Researcher: An isoleucine on a surface loop stands out at this site. What protein is it in?

Modeller: A bacterial reactive intermediate/imine deaminase, our target. Nothing here is measured: the structures and the effects on binding all come from prediction.

Researcher: Here is the target sequence: MKKIINSSDAPSAIGTYSQAVLADKFLYISGQIPLEPSSMKLVEGVDNQIRKVFQNISAILKEAEMDFSNIIKLNILLDDLENFSLVNEIMSEIFIEPYPARAAYEVSKLPKNSSIEIETIAFKDSDN

And the starting binder, a 64-residue minibinder: GRELVTFRMTRRQAKALRAKLARLTRANKYGSKDWKWYDYAWAKVAGAIFLAKGDTVVFSIYLR

Modelled complex:
Amino acid sequence: MKKIINSSDAPSAIGTYSQAVLADKFLYISGQIPLEPSSMKLVEGVDNQIRKVFQNISAILKEAEMDFSNIIKLNILLDDLENFSLVNEIMSEIFIEPYPARAAYEVSKLPKNSSIEIETIAFKDSDN
Amino acid sequence: GRELVTFRMTRRQAKALRAKLARLTRANKYGSKDWKWYDYAWAKVAGAIFLAKGDTVVFSIYLR
């Protein structure tokens, strides 16, 4: 059972992809970049970009009746690994033990010259 | 079913509540009924603080 998830509070899918796909209890969220949903413009500043990506992920989670606590895996793409410590600081605002699984790595270039992109997998517990 | 209650408070109040819920979560055995409710409540408050645009934080939780 596959369902397409689309939130108007996250950047629209403007290519050959869905914002997210719900397959049974697993939500696969396309890589989010720090675009403001209404303007589709990149927010300025690395701190703001990290926060905006999580805000966009949150909007998509909400459409699937989930929240940050349902996240089980994050793939974090950075244009500069020096920003990884800032990602950790911001993640500590929205996650508590047990933390989601995570990978982080540096890439040569991200869409729209973003400093960060995050691909997310979430899981809907049977109790919720 | 359980009642969903909406809370409205300042950012400062919400941060204090988040800290208290973290302590309550840690004070209970992982996976216990109380741990699960405190963990759930913490996540709702933390997410609301993170998403709030101003000094007012709004969130809803099911009472245990």

How do they meet?

Modeller: Mostly through the binder's second helix. Its Phe50 rests among target Arg51, Phe54, Phe68, Ile90 and Ile94, with its Leu51 against target Gln55 and Ser58. Binder Trp42 covers target Ile94, Phe95 and that loop isoleucine, Ile96. Binder Tyr30 and Trp35 lie on target Pro98, binder Lys44 forms a salt bridge with target Asp67, and binder Arg18 hydrogen-bonds to the backbone of target Glu93. Each change is made to the baseline, the best binder so far.

Researcher: Does p.Gly47Glu bind more tightly or more loosely than the start?

Modeller: More tightly, the prediction says. Glycine, in the second helix, only grazes target Phe68, whereas glutamate lies against it. The added carbons probably fill a gap, and glutamate also suits a helix better. Binder Leu51 loses its packing on target Ser58, but Glu47 joins the baseline.

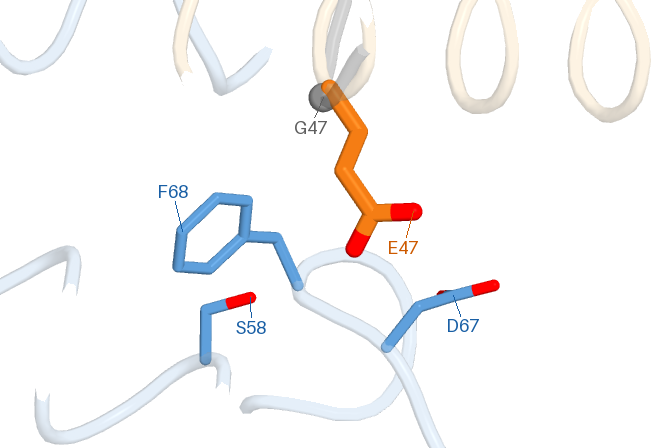
Close-up of p.Gly47Glu near target Ser58, Asp67 and Phe68, with the old side chain gray, the new one orange and target residues blue. Dashes in these pictures mark polar contacts in a single prediction; a bond that most other predictions lack is treated as absent in the text.

Researcher: Suppose p.Phe50Gln were present. Would the binder be poorer?

Modeller: Yes, far poorer in the model. The binder shifts to a different pose. Glutamine leaves the ring's site around target Phe54, Phe68 and Ile94, touches target Ser69 and Ile96, and hydrogen-bonds to the backbone of Ile96 and Glu97. A polar amide apparently cannot hold that largely nonpolar patch.

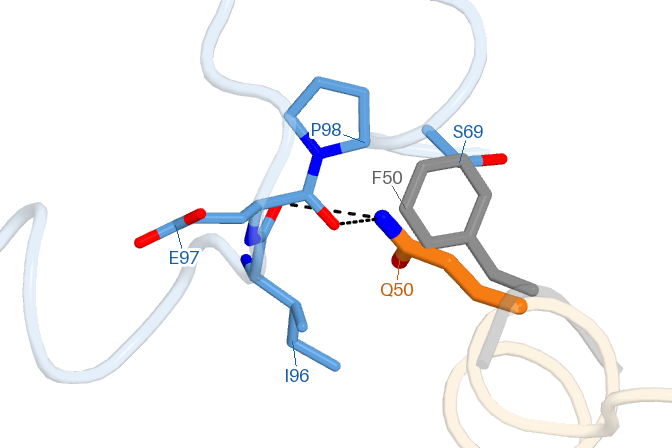
p.Phe50Gln by target Ser69, Ile96, Glu97 and Pro98, with the old binder laid onto the new pose.

Researcher: Is p.Trp37Tyr going to bind worse?

Modeller: No, about equally, as computed. Neither ring at this second-helix position makes lasting contact with the target, which may be why the swap matters little. The baseline keeps Trp37.

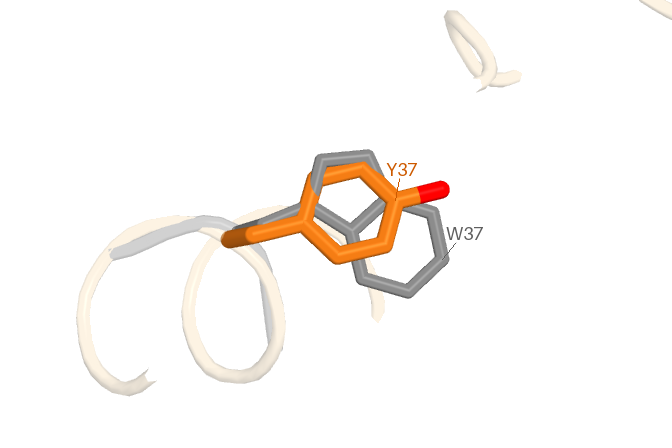
p.Trp37Tyr, with no target residue close enough to draw.

Researcher: Does p.Trp42Leu bind less or more avidly?

Modeller: Far less avidly, by prediction. Tryptophan spans target Ile94, Phe95 and Ile96, while leucine reaches only Ile96. The binder also loses Arg18's hydrogen bond and Tyr30's contact with target Pro98, and its Glu47 comes close to the like-charged target Asp67. The broad ring seems to help seat the whole interface.

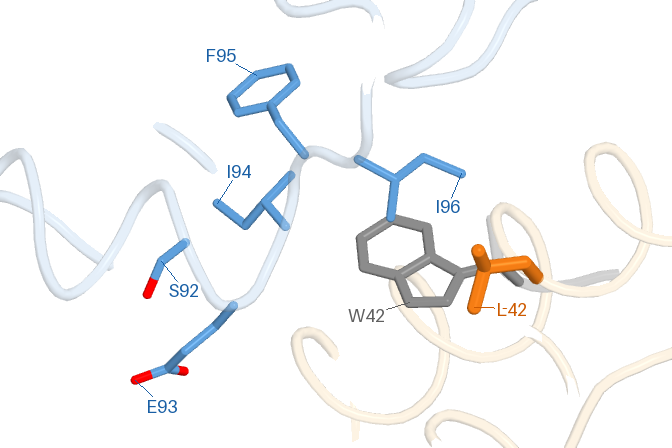
p.Trp42Leu beside the target stretch from Ser92 to Ile96.

Researcher: Up, down or flat: binding after p.Glu47Arg?

Modeller: Predicted binding is sharply down. Glutamate lies against target Phe68, but with arginine no reliable pose emerges. Its length or positive charge may fit badly here, although there are no trustworthy contacts to confirm either.

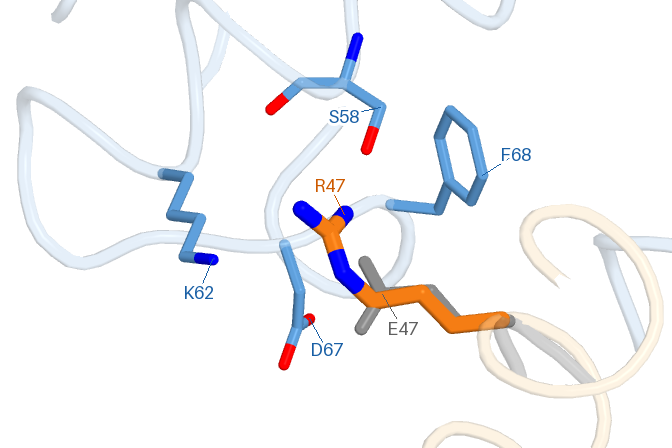
p.Glu47Arg laid onto the earlier pose, near target Ser58, Lys62, Asp67 and Phe68.

Researcher: Would I regret ordering p.Arg18Tyr + p.Trp42Leu?

Modeller: Probably; expected binding is much worse, and the model cannot place the binder with confidence. The pair removes the first-helix arginine that bonds to target Glu93 and the ring covering target Ile94 to Ile96. Leu42 already does badly alone, so Tyr18's share is unknown.

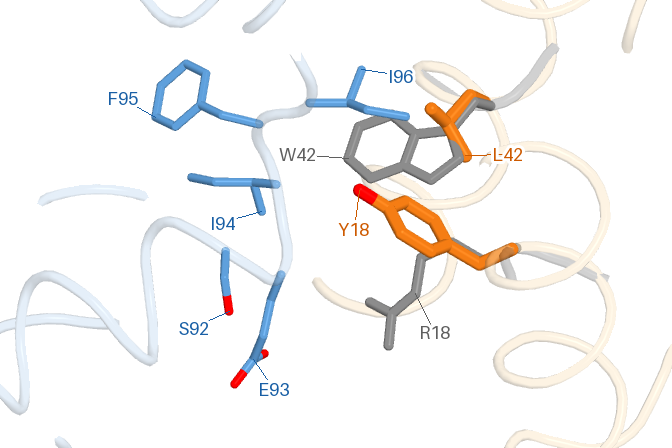
p.Arg18Tyr + p.Trp42Leu laid onto the earlier pose, beside target Ser92 to Ile96.

Researcher: Is p.Leu51Glu tighter or looser than the baseline?

Modeller: Much looser in the prediction, with no settled pose. The baseline leucine only brushes target Gln55 and Ser58, too lightly to explain such a drop. One possibility is that a charge is costly so close to the nonpolar patch under binder Phe50.

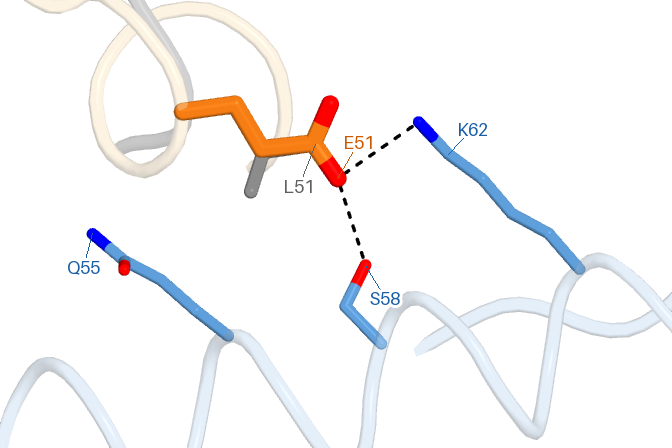
p.Leu51Glu near target Gln55, Ser58 and Lys62.

Researcher: With p.Glu47Asp, would we have a poorer binder?

Modeller: Yes, a far poorer one as modelled, and its placement is uncertain. Aspartate keeps the charge but has one less carbon to lay against target Phe68. Since even glycine works here, lost reach cannot be the whole story. Aspartate may hold its charge too near that ring, and it is a weak helix former.

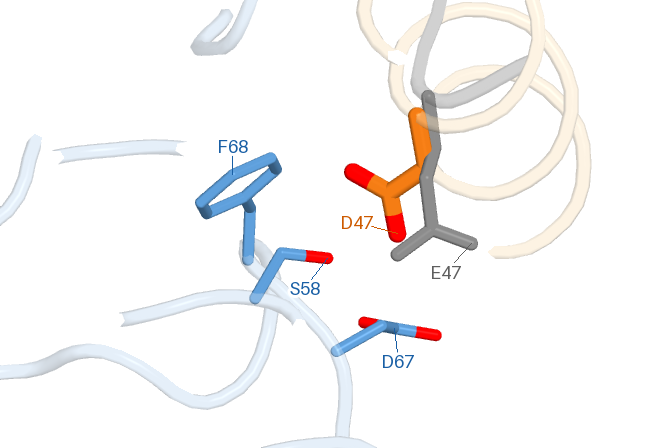
p.Glu47Asp near target Ser58, Asp67 and Phe68.

Researcher: Will p.Arg26Phe + p.Ala43Asn bind worse?

Modeller: Yes, far worse, according to the model, which finds no dependable pose. In the baseline, first-helix Arg26 skims target Ile96 and second-helix Ala43 skims target Ser69. Those faint contacts do not explain the loss, and neither change can be singled out.

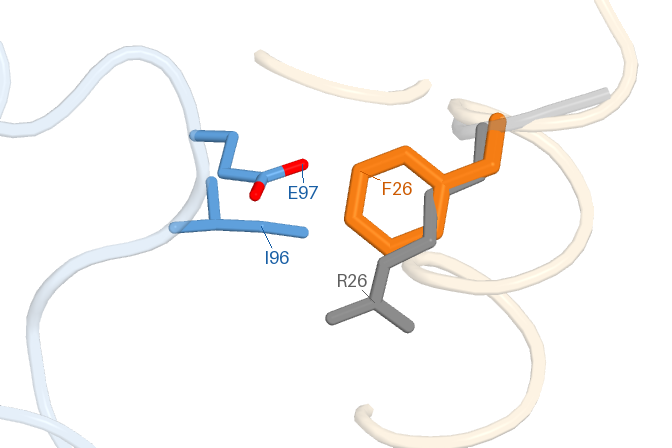
p.Arg26Phe laid onto the earlier pose, near target Ile96 and Glu97.

Researcher: Less avid or more with p.Trp42Asp?

Modeller: Much less, it is predicted, and no convincing complex forms. A small, charged side chain replaces the ring over target Ile94, Phe95 and Ile96. Together with the leucine result, this suggests the spot needs a surface that is both broad and nonpolar.

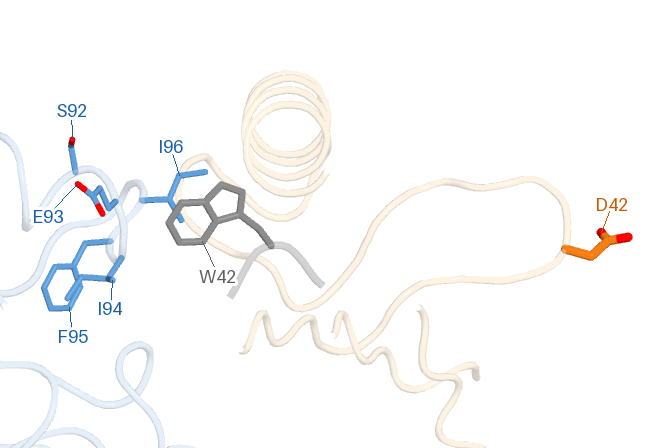
p.Trp42Asp laid onto the earlier pose, beside target Ser92 to Ile96.

Researcher: Which way does binding go after p.Leu51Phe?

Modeller: Down, in the calculation. Phenylalanine presses on target Gln55 and Ser58, which leucine only brushes, but binder Glu47 and Phe50 both lose contact with target Phe68. Extra bulk at the edge may lever the helix away from a more valuable contact.

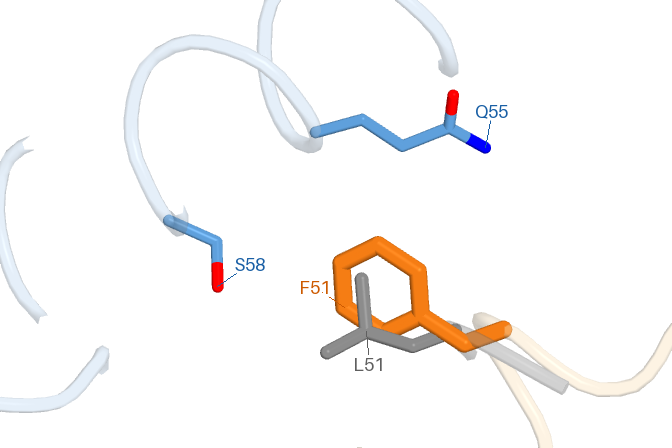
p.Leu51Phe beside target Gln55 and Ser58.

Researcher: Is p.Phe50Leu an order I'd regret?

Modeller: Probably; predicted binding falls steeply and the pose becomes unreliable. Phenylalanine meets target Arg51, Phe54, Gln55, Phe68, Ile90 and Ile94. Leucine is also nonpolar, so the ring's size and flat shape seem to matter.

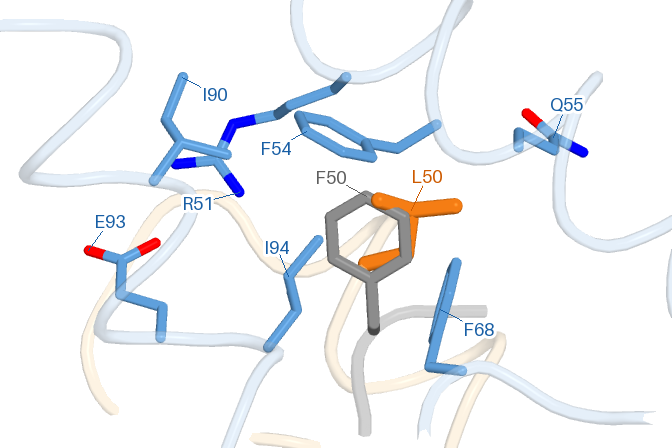
p.Phe50Leu among target Arg51, Phe54, Gln55, Phe68, Ile90, Glu93 and Ile94.

Researcher: Does p.Arg26Lys + p.Ala46Ile hold the target more tightly or more loosely?

Modeller: Far more loosely, as computed, with no credible pose. Baseline Arg26 just reaches target Ile96, and second-helix Ala46 just reaches target Glu93 and Ile94. Lysine keeps the charge, while branched isoleucine might crowd the interface, but the two effects cannot be separated.

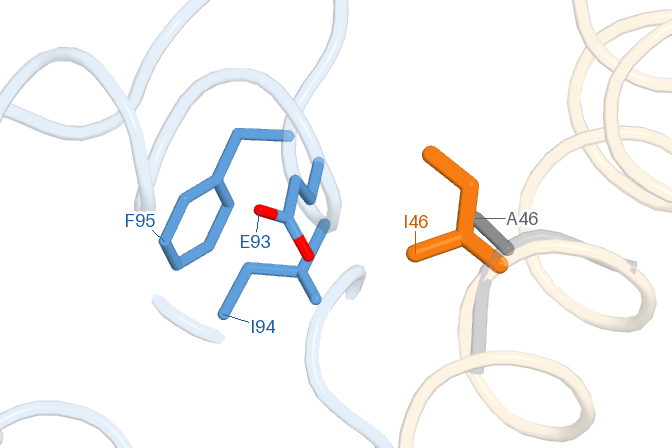
p.Ala46Ile laid onto the earlier pose, near target Glu93, Ile94 and Phe95.

Researcher: Suppose we had p.Gly1Arg + p.Ala43Tyr. Poorer?

Modeller: No, better by prediction. Where alanine only skims target Ser69, tyrosine nestles against target Phe68, Ser69, Phe95 and Ile96 and hydrogen-bonds to the Ile96 backbone. Its ring suits those nonpolar neighbours, and its hydroxyl offers a polar partner. Neither glycine nor arginine at the binder's N-terminus holds a target contact. That points to Tyr43, though no design isolates it. Both enter the baseline.

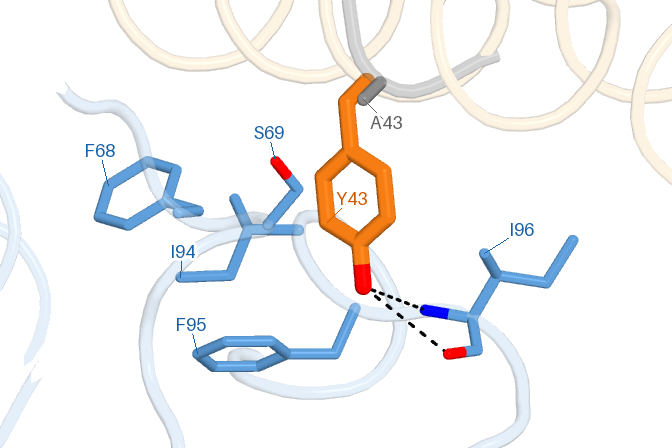
p.Ala43Tyr among target Phe68, Ser69, Ile94, Phe95 and Ile96.

Researcher: On this baseline, is p.Phe50Leu going to bind worse?

Modeller: Yes, far worse in the model. This time leucine touches the same target residues as the ring: Arg51, Phe54, Gln55, Phe68 and Ile94. Its backbone even hydrogen-bonds to Gln55, and binder Arg18 gains packing on target Glu93. The contacts do not explain the drop; leucine may simply fill the space less well.

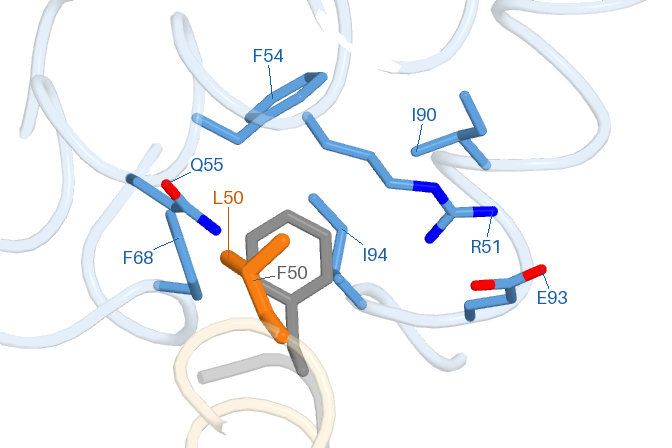
p.Phe50Leu with target Arg51, Phe54, Gln55, Phe68, Ile90, Glu93 and Ile94.

Researcher: Does p.Thr25Val bind less or more avidly?

Modeller: More avidly, the model predicts. Threonine, in the first helix, has no stable target contact, while valine rests on target Ile96. The two are similar in shape, so trading a hydroxyl for a methyl probably gives that isoleucine a more suitable, nonpolar neighbour. Val25 is kept.

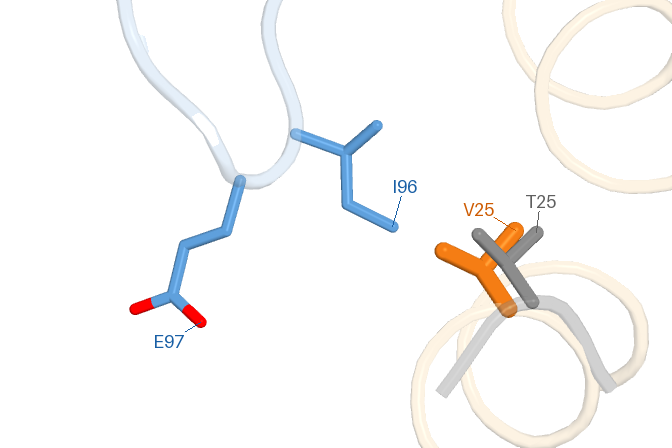
p.Thr25Val near target Ile96 and Glu97.

Researcher: Which design is best overall?

Modeller: The one carrying p.Gly1Arg + p.Thr25Val + p.Ala43Tyr + p.Gly47Glu. It is predicted to bind far better than the start, with a confidently modelled interface.

Its sequence is: RRELVTFRMTRRQAKALRAKLARLVRANKYGSKDWKWYDYAWYKVAEAIFLAKGDTVVFSIYLR

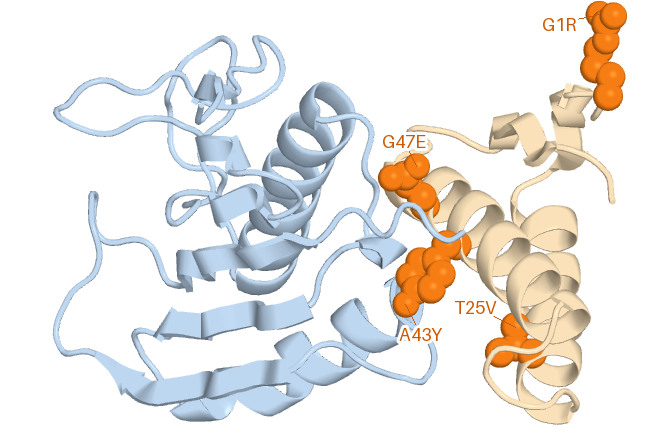
The whole final complex, target pale blue and binder pale orange, with side chains that differ from the start as orange spheres.

Researcher: So what does this target want from a binder?

Modeller: The predictions favor aromatic rings on its nonpolar surface: binder Phe50 against target Phe54, Phe68 and Ile94, and binder Trp42 across target Ile94 to Ile96. They also favor enclosing target Ile96 with binder Val25 and, probably, Tyr43, which bonds to its backbone as well. Beside target Phe68, glutamate is the best residue tried at binder position 47, and at the edge leucine is the best tried at position 51. Binder Arg18, Lys44, Tyr30 and Trp35 keep their contacts with target Glu93, Asp67 and Pro98, but none is tested alone.

The predictions argue against smaller or polar side chains at binder positions 42 and 50, aspartate or arginine at 47, and glutamate or phenylalanine at 51. They also suggest that extra contact at the rim is a poor trade if it pulls the binder off target Phe68.